# Reshaping a minibinder for a DUF402 domain-containing protein

The target is a DUF402 domain-containing protein.

Target sequence: MSEPMPEPAPVPMSEPAPQPAPSPGPLPPGSATCVRLVKAGREKVRYDAQVLHDDGVRVVVEAPWSLPGTRDFGFVRFEPGDVFTEHYWRDRWYAVKEVRDARGVLKGWYCDITRPVRVTGDGALVSEDLDLDLWLSADGTDVRRLDEDEFAASGLAGRDPAAAARASGALDELEALARGGGFRALLAGLPG

Starting binder sequence: GLRPLGEPYIGEYLLRFYENDDGDLVVEIELPQGNKFTLIIAPDDTDELSIELRDFYKRRIAQ

A model of the two together, with the target as the first chain:
Amino acid sequence: MSEPMPEPAPVPMSEPAPQPAPSPGPLPPGSATCVRLVKAGREKVRYDAQVLHDDGVRVVVEAPWSLPGTRDFGFVRFEPGDVFTEHYWRDRWYAVKEVRDARGVLKGWYCDITRPVRVTGDGALVSEDLDLDLWLSADGTDVRRLDEDEFAASGLAGRDPAAAARASGALDELEALARGGGFRALLAGLPG
Amino acid sequence: GLRPLGEPYIGEYLLRFYENDDGDLVVEIELPQGNKFTLIIAPDDTDELSIELRDFYKRRIAQ
């Protein structure tokens, strides 16, 4: 909770425990959606977003920085007027959030290690956060693994060792992509 | 349902506070552009919120 949610955001409180089957089709570009962020099986945040792209594998949405005031991580500051372009995959264990200021200047990428996104029958995105994060600065020179202590304390390795292994592997993969200049290719293919 | 608890402003942001049927504190923030952002804070997590507010206060007085 206390660690910044740079794209802060989980799930409605009334959702039934069993998750619904994934929705059948891609979300239309330009349509409204809601991002629901879940941690440890409980929704923590939800927020409005607009769909930019959905090819059935990757869903990309846009949402503004949602908290009043500035959040200063030391290595980056997020503030009102910032806009997040959020890439979610139905088959990857991370989400990548491109952050631009109000003038459109790229700050960097804040990435969450998650279970693969689900799209509900009513078109909401459900992303289960697994604590681990990665930062990549706009110029590519500052790569940071974040919140490994929170992940270790979460108990996931005991409850679901396969998911914990996938999460750790996903962070390593994402870090390798970040250090190797692979984000451009990873995030390619958006219209306009 | 949601039971309303109050609607203070923080700057230009309207906050709406509710309690849901599970006893969670639900904080809905309406941004100036009309977008909504919602925090859902379980009763067991309120201690963490209190810690965050205290730390914020300490940072402000250290300036």
């Amino acid at each position: 909770m206390s660690e910044p949610m740079p794209e802060p955001a989980p799930v409605p409180m009334s959702e039934p425990a069993p998750q619904p089957a994934p929705s059948p089709g891609p979300l239309p570009p330009g349509s409204a959606t809601c991002v629901r962020l879940v941690k440890a099986g409980r929704e923590k945040v939800r927020y409005d977003a607009q769909v930019l792209h959905d090819d059935g594998v990757r869903v990309v949405v846009e949402a503004p920085w949602s908290l009043p005031g500035t959040r200063d991580f030391g290595f980056v500051r997020f503030e009102p007027g910032d806009v997040f372009t959020e890439h979610y995959w139905r088959d990857r264990w991370y989400a990548v959030k491109e952050v631009r200021d109000a003038r459109g200047v790229l700050k960097g990428w804040y990435c969450d290690i998650t279970r693969p996104v689900r799209v509900t029958g009513d078109g909401a995105l459900v992303s289960e956060d697994l604590d681990l994060d990665l930062w990549l600065s706009a110029d590519g020179t500052d790569v940071r693994r974040l919140d490994e202590d929170e992940f270790a304390a979460s108990g996931l390795a005991g409850r679901d060792p396969a998911a914990a292994a996938r999460a750790s592997g996903a962070l390593d993969e994402l870090e390798a992509l970040a250090r190797g200049g692979g984000f451009r290719a990873l995030l390619a293919g958006l219209p306009g | 349902g949601l039971r309303p608890l109050g609607e203070p402003y923080i700057g230009e942001y309207l906050l709406r506070f509710y309690e849901n049927d599970d006893g969670d504190l639900v904080v809905e923030i309406e941004l100036p552009q009309g977008n909504k952002f919602t925090l859902i804070i379980a009763p067991d997590d309120t201690d963490e919120l209190s810690i965050e507010l205290r730390d914020f206060y300490k940072r402000r007085i250290a300036q």

Every structure and binding change here is a computer prediction, with nothing measured at the bench.

## Strand 3 and the target's loop

What does L31N do to the starting design? Binder L31, on strand 3, rests against S66 in a target loop. Computed binding goes up, and this mutant becomes the baseline, the design that new substitutions are made on and compared with. The binder shifts its pose, and N31 only grazes S66. A polar amide may suit a serine neighbor better than leucine does, though the shift makes the cause hard to pin down.

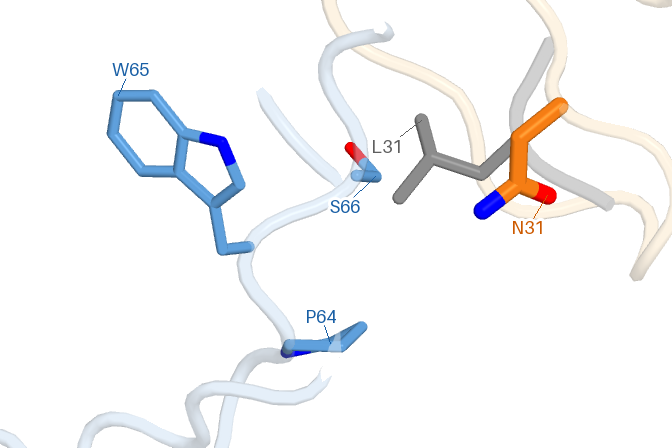
L31N beside target P64, W65 and S66, with the old side chain in gray, the new one in orange and target residues in blue. Only one of the repeated predictions is pictured each time, with dashes for its possible hydrogen bonds; the text follows the consensus of the predictions, so the two can differ.

## The pairing strand and its surroundings

How does K36S fare? Binder K36, on strand 4, pairs with target D48 through backbone hydrogen bonds. Computed binding drops, so lysine stays. S36 makes the same bonds, which leaves the loss unexplained by the contacts. Perhaps a longer side chain supports the strand better than a short serine.

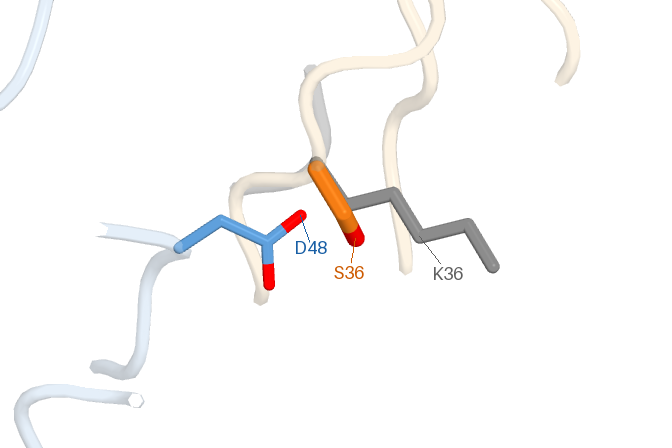
K36S next to target D48.

What about G1M? The binder's first residue lies in a loop and has no lasting contact with the target. Computed binding holds about level, and the baseline keeps its glycine. M1 also stays clear of the target, so its greasy side chain probably has nothing there to bury itself against.

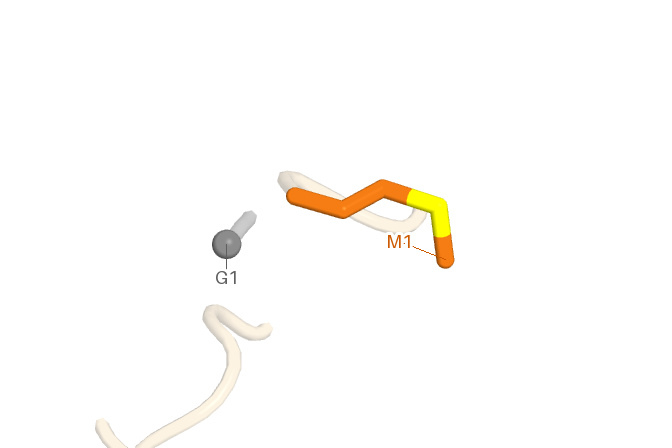
G1M, with no target residue near enough to be drawn.

What comes of combining L15Y/L39P? Binder L15, on strand 2, has no steady hold on the target, while L39, on strand 4, brushes target K44 and V45. Computed binding rises sharply, and both substitutions join the baseline.

Y15 just reaches target P68, and P39 makes the same light contacts as the leucine. Elsewhere, binder N31 settles against S66, and the salt bridge to target R42 passes from binder D24 to D45. Proline restricts the backbone and may help reseat the strand, but neither substitution can be credited alone.

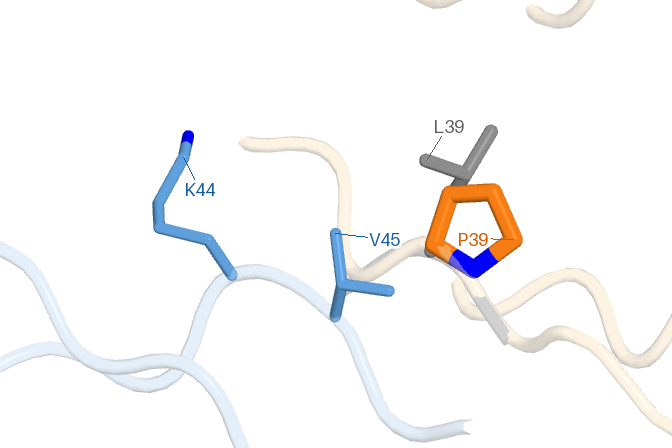
L39P alongside target K44 and V45.

How does the interface respond to T38S? Binder T38, on strand 4, pairs its backbone with target R46 and also leans on that residue. The result is a drop in computed binding, so threonine is retained. S38 preserves the hydrogen bonding but loses the packing. The missing methyl group is the likely reason, and threonine's branched shape also favors strands more than serine does.

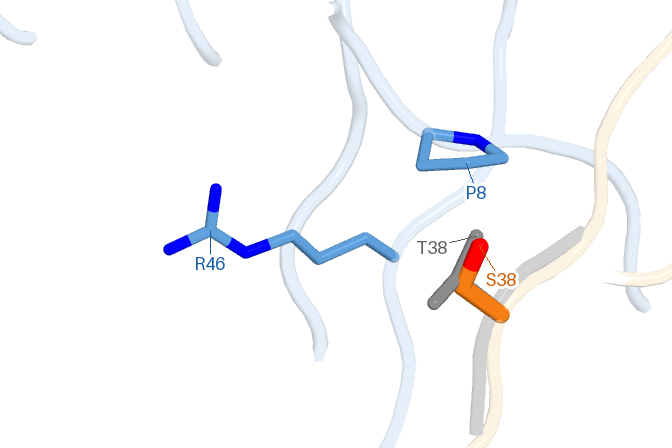
T38S with target P8 and R46, the old binder laid onto the new pose.

## The binder's sheet against target V45 to L67

Where does N31V/G34Y/F37M lead? Binder N31 sits against target S66. On strand 4, G34 skims target D48, and F37 nestles among V45, Y47 and L67. Computed binding falls steeply, and the baseline stands.

The prediction finds no reliable placement for this mutant, so there are no new contacts to read. Losing a polar group at 31, adding bulk at 34 or removing the ring at 37 could each be responsible.

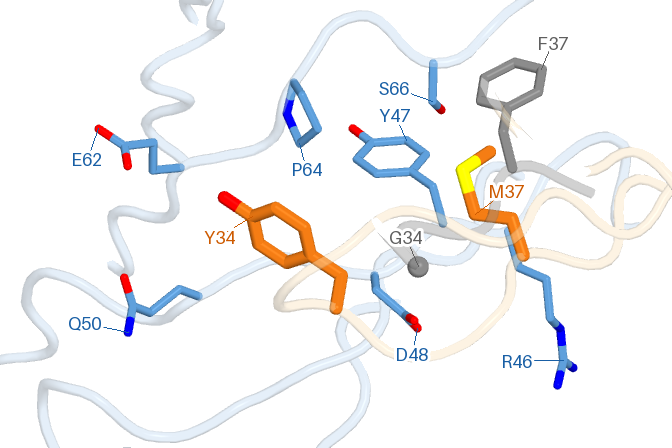
F37M and G34Y near target residues including Y47, D48, P64 and S66.

What happens with I29T/I40L/L49F? Binder I29, on strand 3, packs against target L67. I40, on strand 4, lies along target E43 through R46 and pairs its backbone with K44. L49, in the binder's helix, makes no consistent target contact. Computed binding goes down, and none of the substitutions is kept.

T29 only brushes S66 and L67. L40 gives up R46 but adds hydrogen bonding to K44, and F49 remains out of contact. Weaker hydrophobic packing on L67 is a plausible cause, though the other changes could contribute.

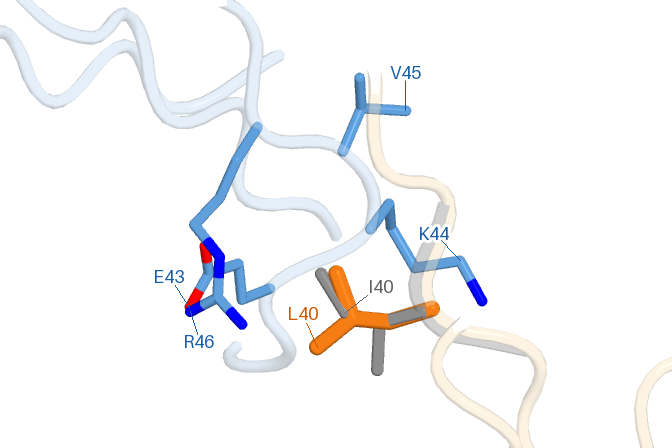
L40 replacing I40 beside target E43, K44, V45 and R46.

And P8L/F37Y/I40T? Binder P8, on strand 1, has no steady target contact. F37 lies against target V45, Y47 and L67, and I40 covers E43 through R46 while pairing with K44. Computed binding climbs, and the baseline takes on all three substitutions.

L8 stays off the target, and Y37 has the same partners as the phenylalanine. T40 sheds the packing but keeps the backbone pairing, while binder P39 now rests firmly on V45. The strand may sit more snugly this way, but the gain belongs to the group.

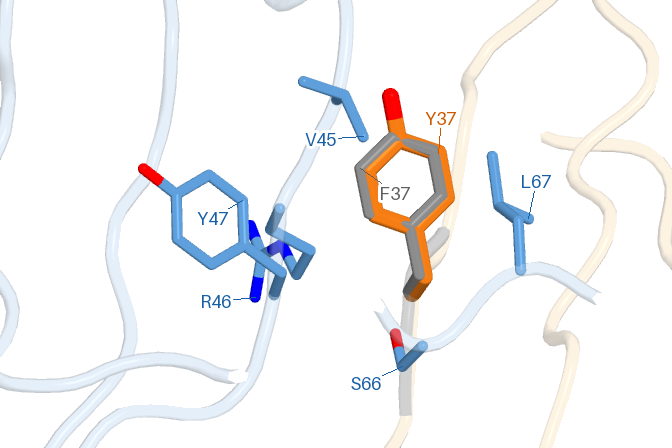
F37Y among target V45, R46, Y47, S66 and L67.

What is the effect of Y37L/P39F? Binder Y37 spans target V45, Y47 and L67, and P39 presses on V45. Computed binding goes down a long way, and the pair is dropped.

L37 still touches V45 and Y47 but no longer reaches L67, which F39 contacts along with V45. Binder N35 also loses its packing on target P64. A ring at 39 apparently cannot stand in for one at 37, although removing the proline may carry its own cost.

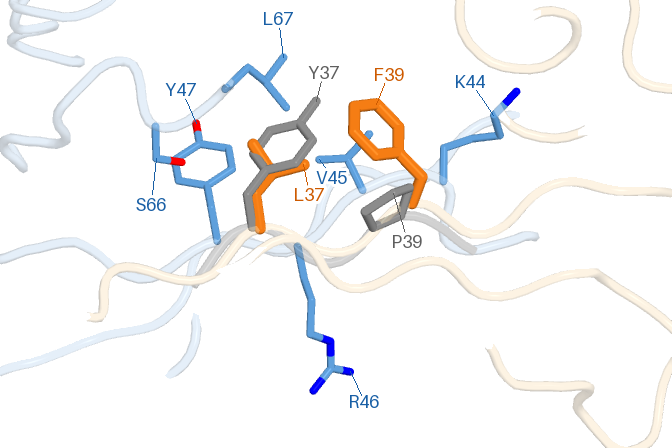
Y37L and P39F facing target K44 through Y47, S66 and L67.

How does N31D/K36R/Y37L turn out? Binder N31 touches target S66, K36 pairs with D48, and Y37 covers V45, Y47 and L67. There is a large fall in computed binding, so the baseline is unchanged.

No dependable bound structure emerges. Y37L has now appeared in two mutants with large losses, which makes it a suspect. The new negative charge at 31 and the bulkier arginine at 36 cannot be cleared, however.

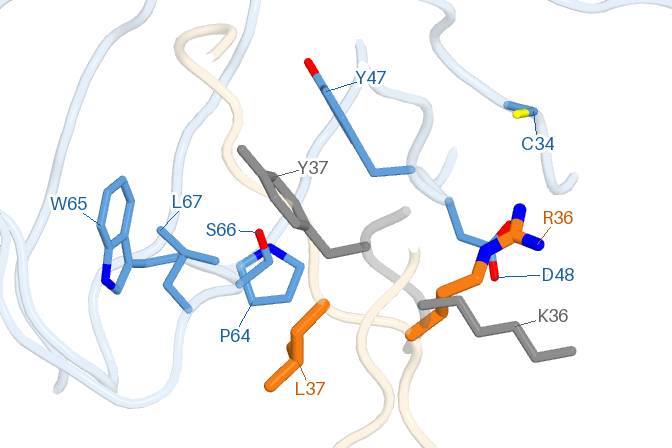
Y37L and K36R near target residues including Y47, D48, S66 and L67.

What does Y37D do on its own? The binder's tyrosine lies across target V45, Y47 and L67. Computed binding plunges, and Y37 stays. D37 still meets Y47 and L67, but both it and binder P39 lose their packing on V45. With only one substitution, the loss can be assigned to this position: a short, charged side chain is probably a poor match for such a hydrophobic patch.

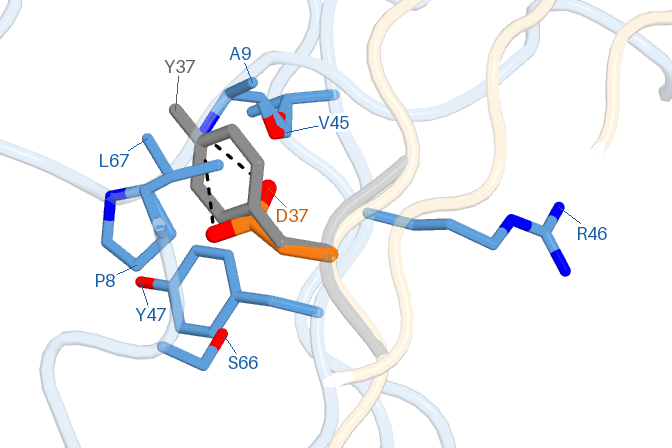
Y37D with target residues including V45, Y47 and L67, the old binder laid onto the new pose.

## Around target D48 and the S66 to P68 loop

What follows from Y13H/G34N? Binder Y13, on strand 2, lies against target L67 and P68, while G34 lightly touches D48. Computed binding drops heavily, and neither substitution is carried forward.

The binder has no convincing docked position. Histidine offers a smaller, more polar ring to the loop, and asparagine may be unable to copy glycine's backbone shape. Either could account for the loss.

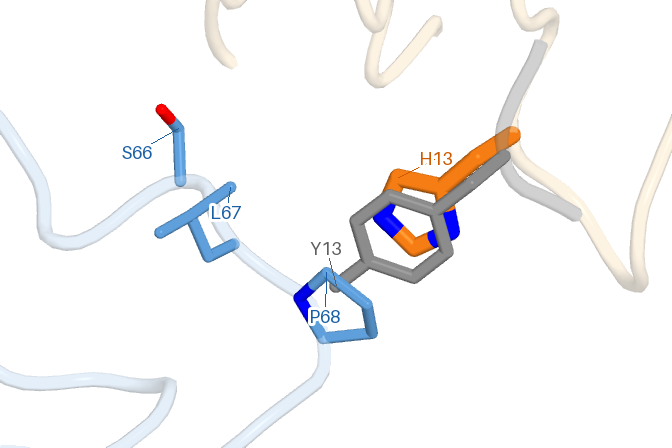
Y13H by target S66, L67 and P68, the mutant laid onto the earlier design's pose.

How does K36L/T40I compare? Binder K36 and T40 pair their backbones with target D48 and K44, respectively. Computed binding is essentially unchanged, so the baseline remains.

The backbone bonds survive. L36 adds packing on D48 and I40 on E43 and R46, while binder I29 loses its grip on L67 and P39 on V45. These gains and losses may cancel. The result also suggests that position 36 can do without a positive charge, at least alongside I40.

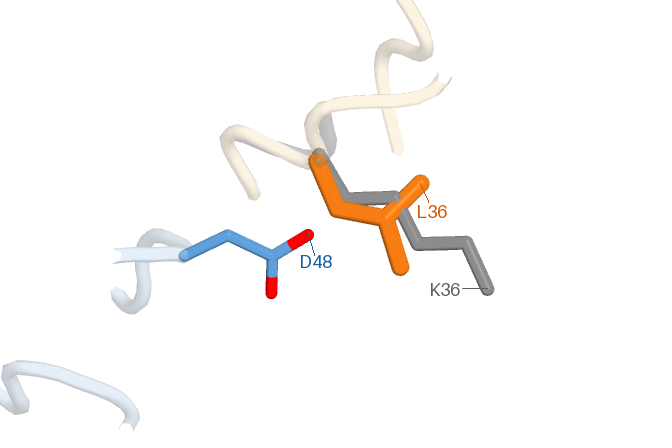
K36L next to target D48.

What does Y13L change? Binder Y13 covers both L67 and P68 in the target's loop. Computed binding declines, and tyrosine keeps its place. L13 holds on to P68 alone. Binder I29 also comes away from L67, and N31 from S66, so the broad ring seems to help seat this whole part of the sheet against the loop.

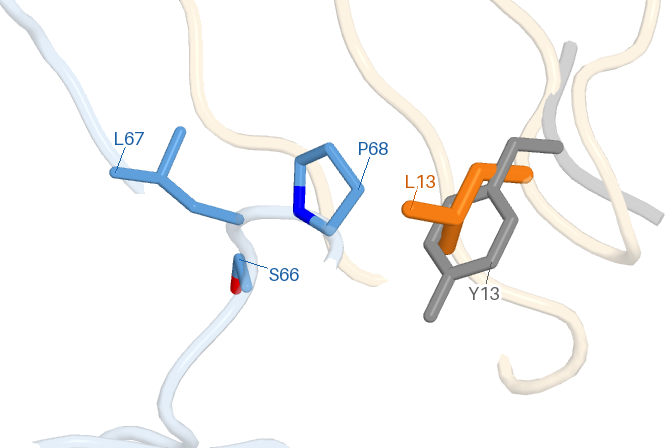
Y13L facing target S66, L67 and P68.

What is the result of G34A/Y37F? Binder G34 grazes target D48, and Y37 sits on V45, Y47 and L67. Computed binding sinks far below the baseline, and both substitutions are set aside.

The prediction cannot place the binder with confidence. Phenylalanine occupied position 37 in earlier baselines, so suspicion falls on the alanine, whose methyl group could crowd the site or restrict the backbone. G34 is never changed alone, though, and the tyrosine hydroxyl may matter in this background.

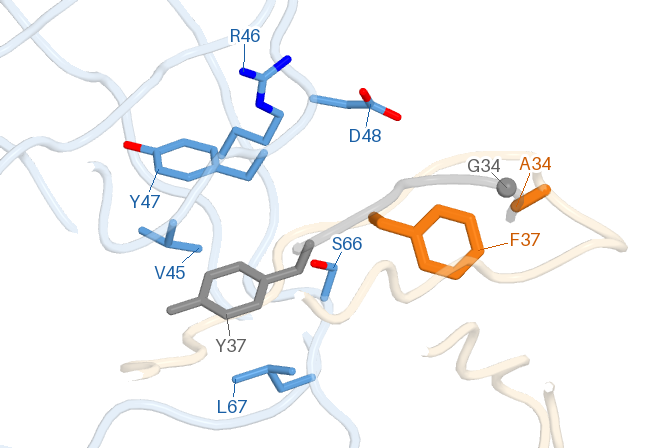
Y37F and G34A with target V45 through D48, S66 and L67, the mutant laid onto the earlier design's pose.

What about Y13D/Y37W/D45S? Binder Y13 rests on target L67 and P68, and Y37 on V45, Y47 and L67. D45, in a binder loop, forms salt bridges with target R42 and K44. Computed binding takes a steep fall, leaving the baseline as it is.

No trustworthy complex is predicted. The mutant puts a charge against the hydrophobic part of the loop, enlarges the ring at 37 and removes the acid that meets R42 and K44. Their separate costs are unknown.

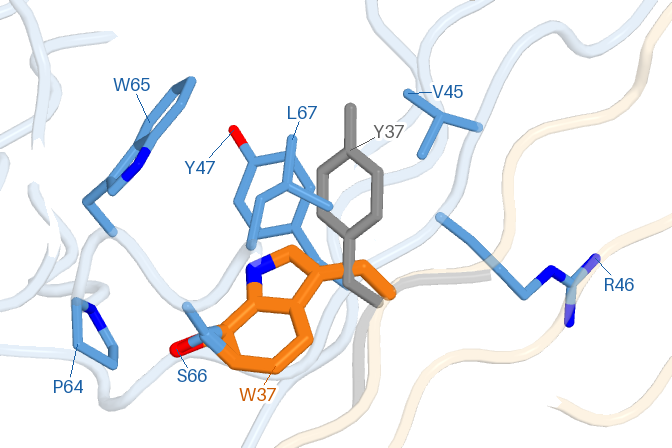
Y37W near target residues including V45, Y47, S66 and L67.

## What this target wants from a binder

The best design overall carries P8L/L15Y/L31N/F37Y/L39P/I40T. Its computed binding is far above that of the starting design, and its interface is predicted with confidence.

Final binder sequence: GLRPLGELYIGEYLYRFYENDDGDLVVEIENPQGNKYTPTIAPDDTDELSIELRDFYKRRIAQ

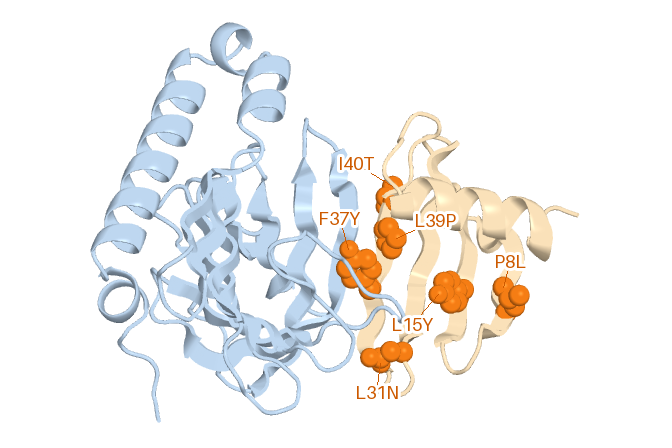
The final complex, with the target in pale blue, the binder in pale orange and side chains that differ from the start as orange spheres.

The predictions favor a binder strand that pairs with the target's, joining the backbones of binder positions 36, 38 and 40 to target D48, R46 and K44. Side chains still matter along it: lysine at 36 and threonine at 38 each do better than serine. P39, resting on target V45, and T40 belong to the favored strand, though each arrived with other substitutions.

Around that strand, the predictions favor tyrosine at binder 37 across target V45, Y47 and L67, and another at 13 over L67 and P68. Binder I29 adds hydrophobic packing on L67, while the polar N31 and N35 meet S66 and P64. The acidic binder D45 complements target R42 and K44, although its contribution is never isolated.

The clearest things to avoid are aspartate at 37 and leucine in place of the ring at 13. Leucine at 37 and any replacement of G34 also look risky, since every mutant carrying one loses much of its computed binding, though always with other substitutions present.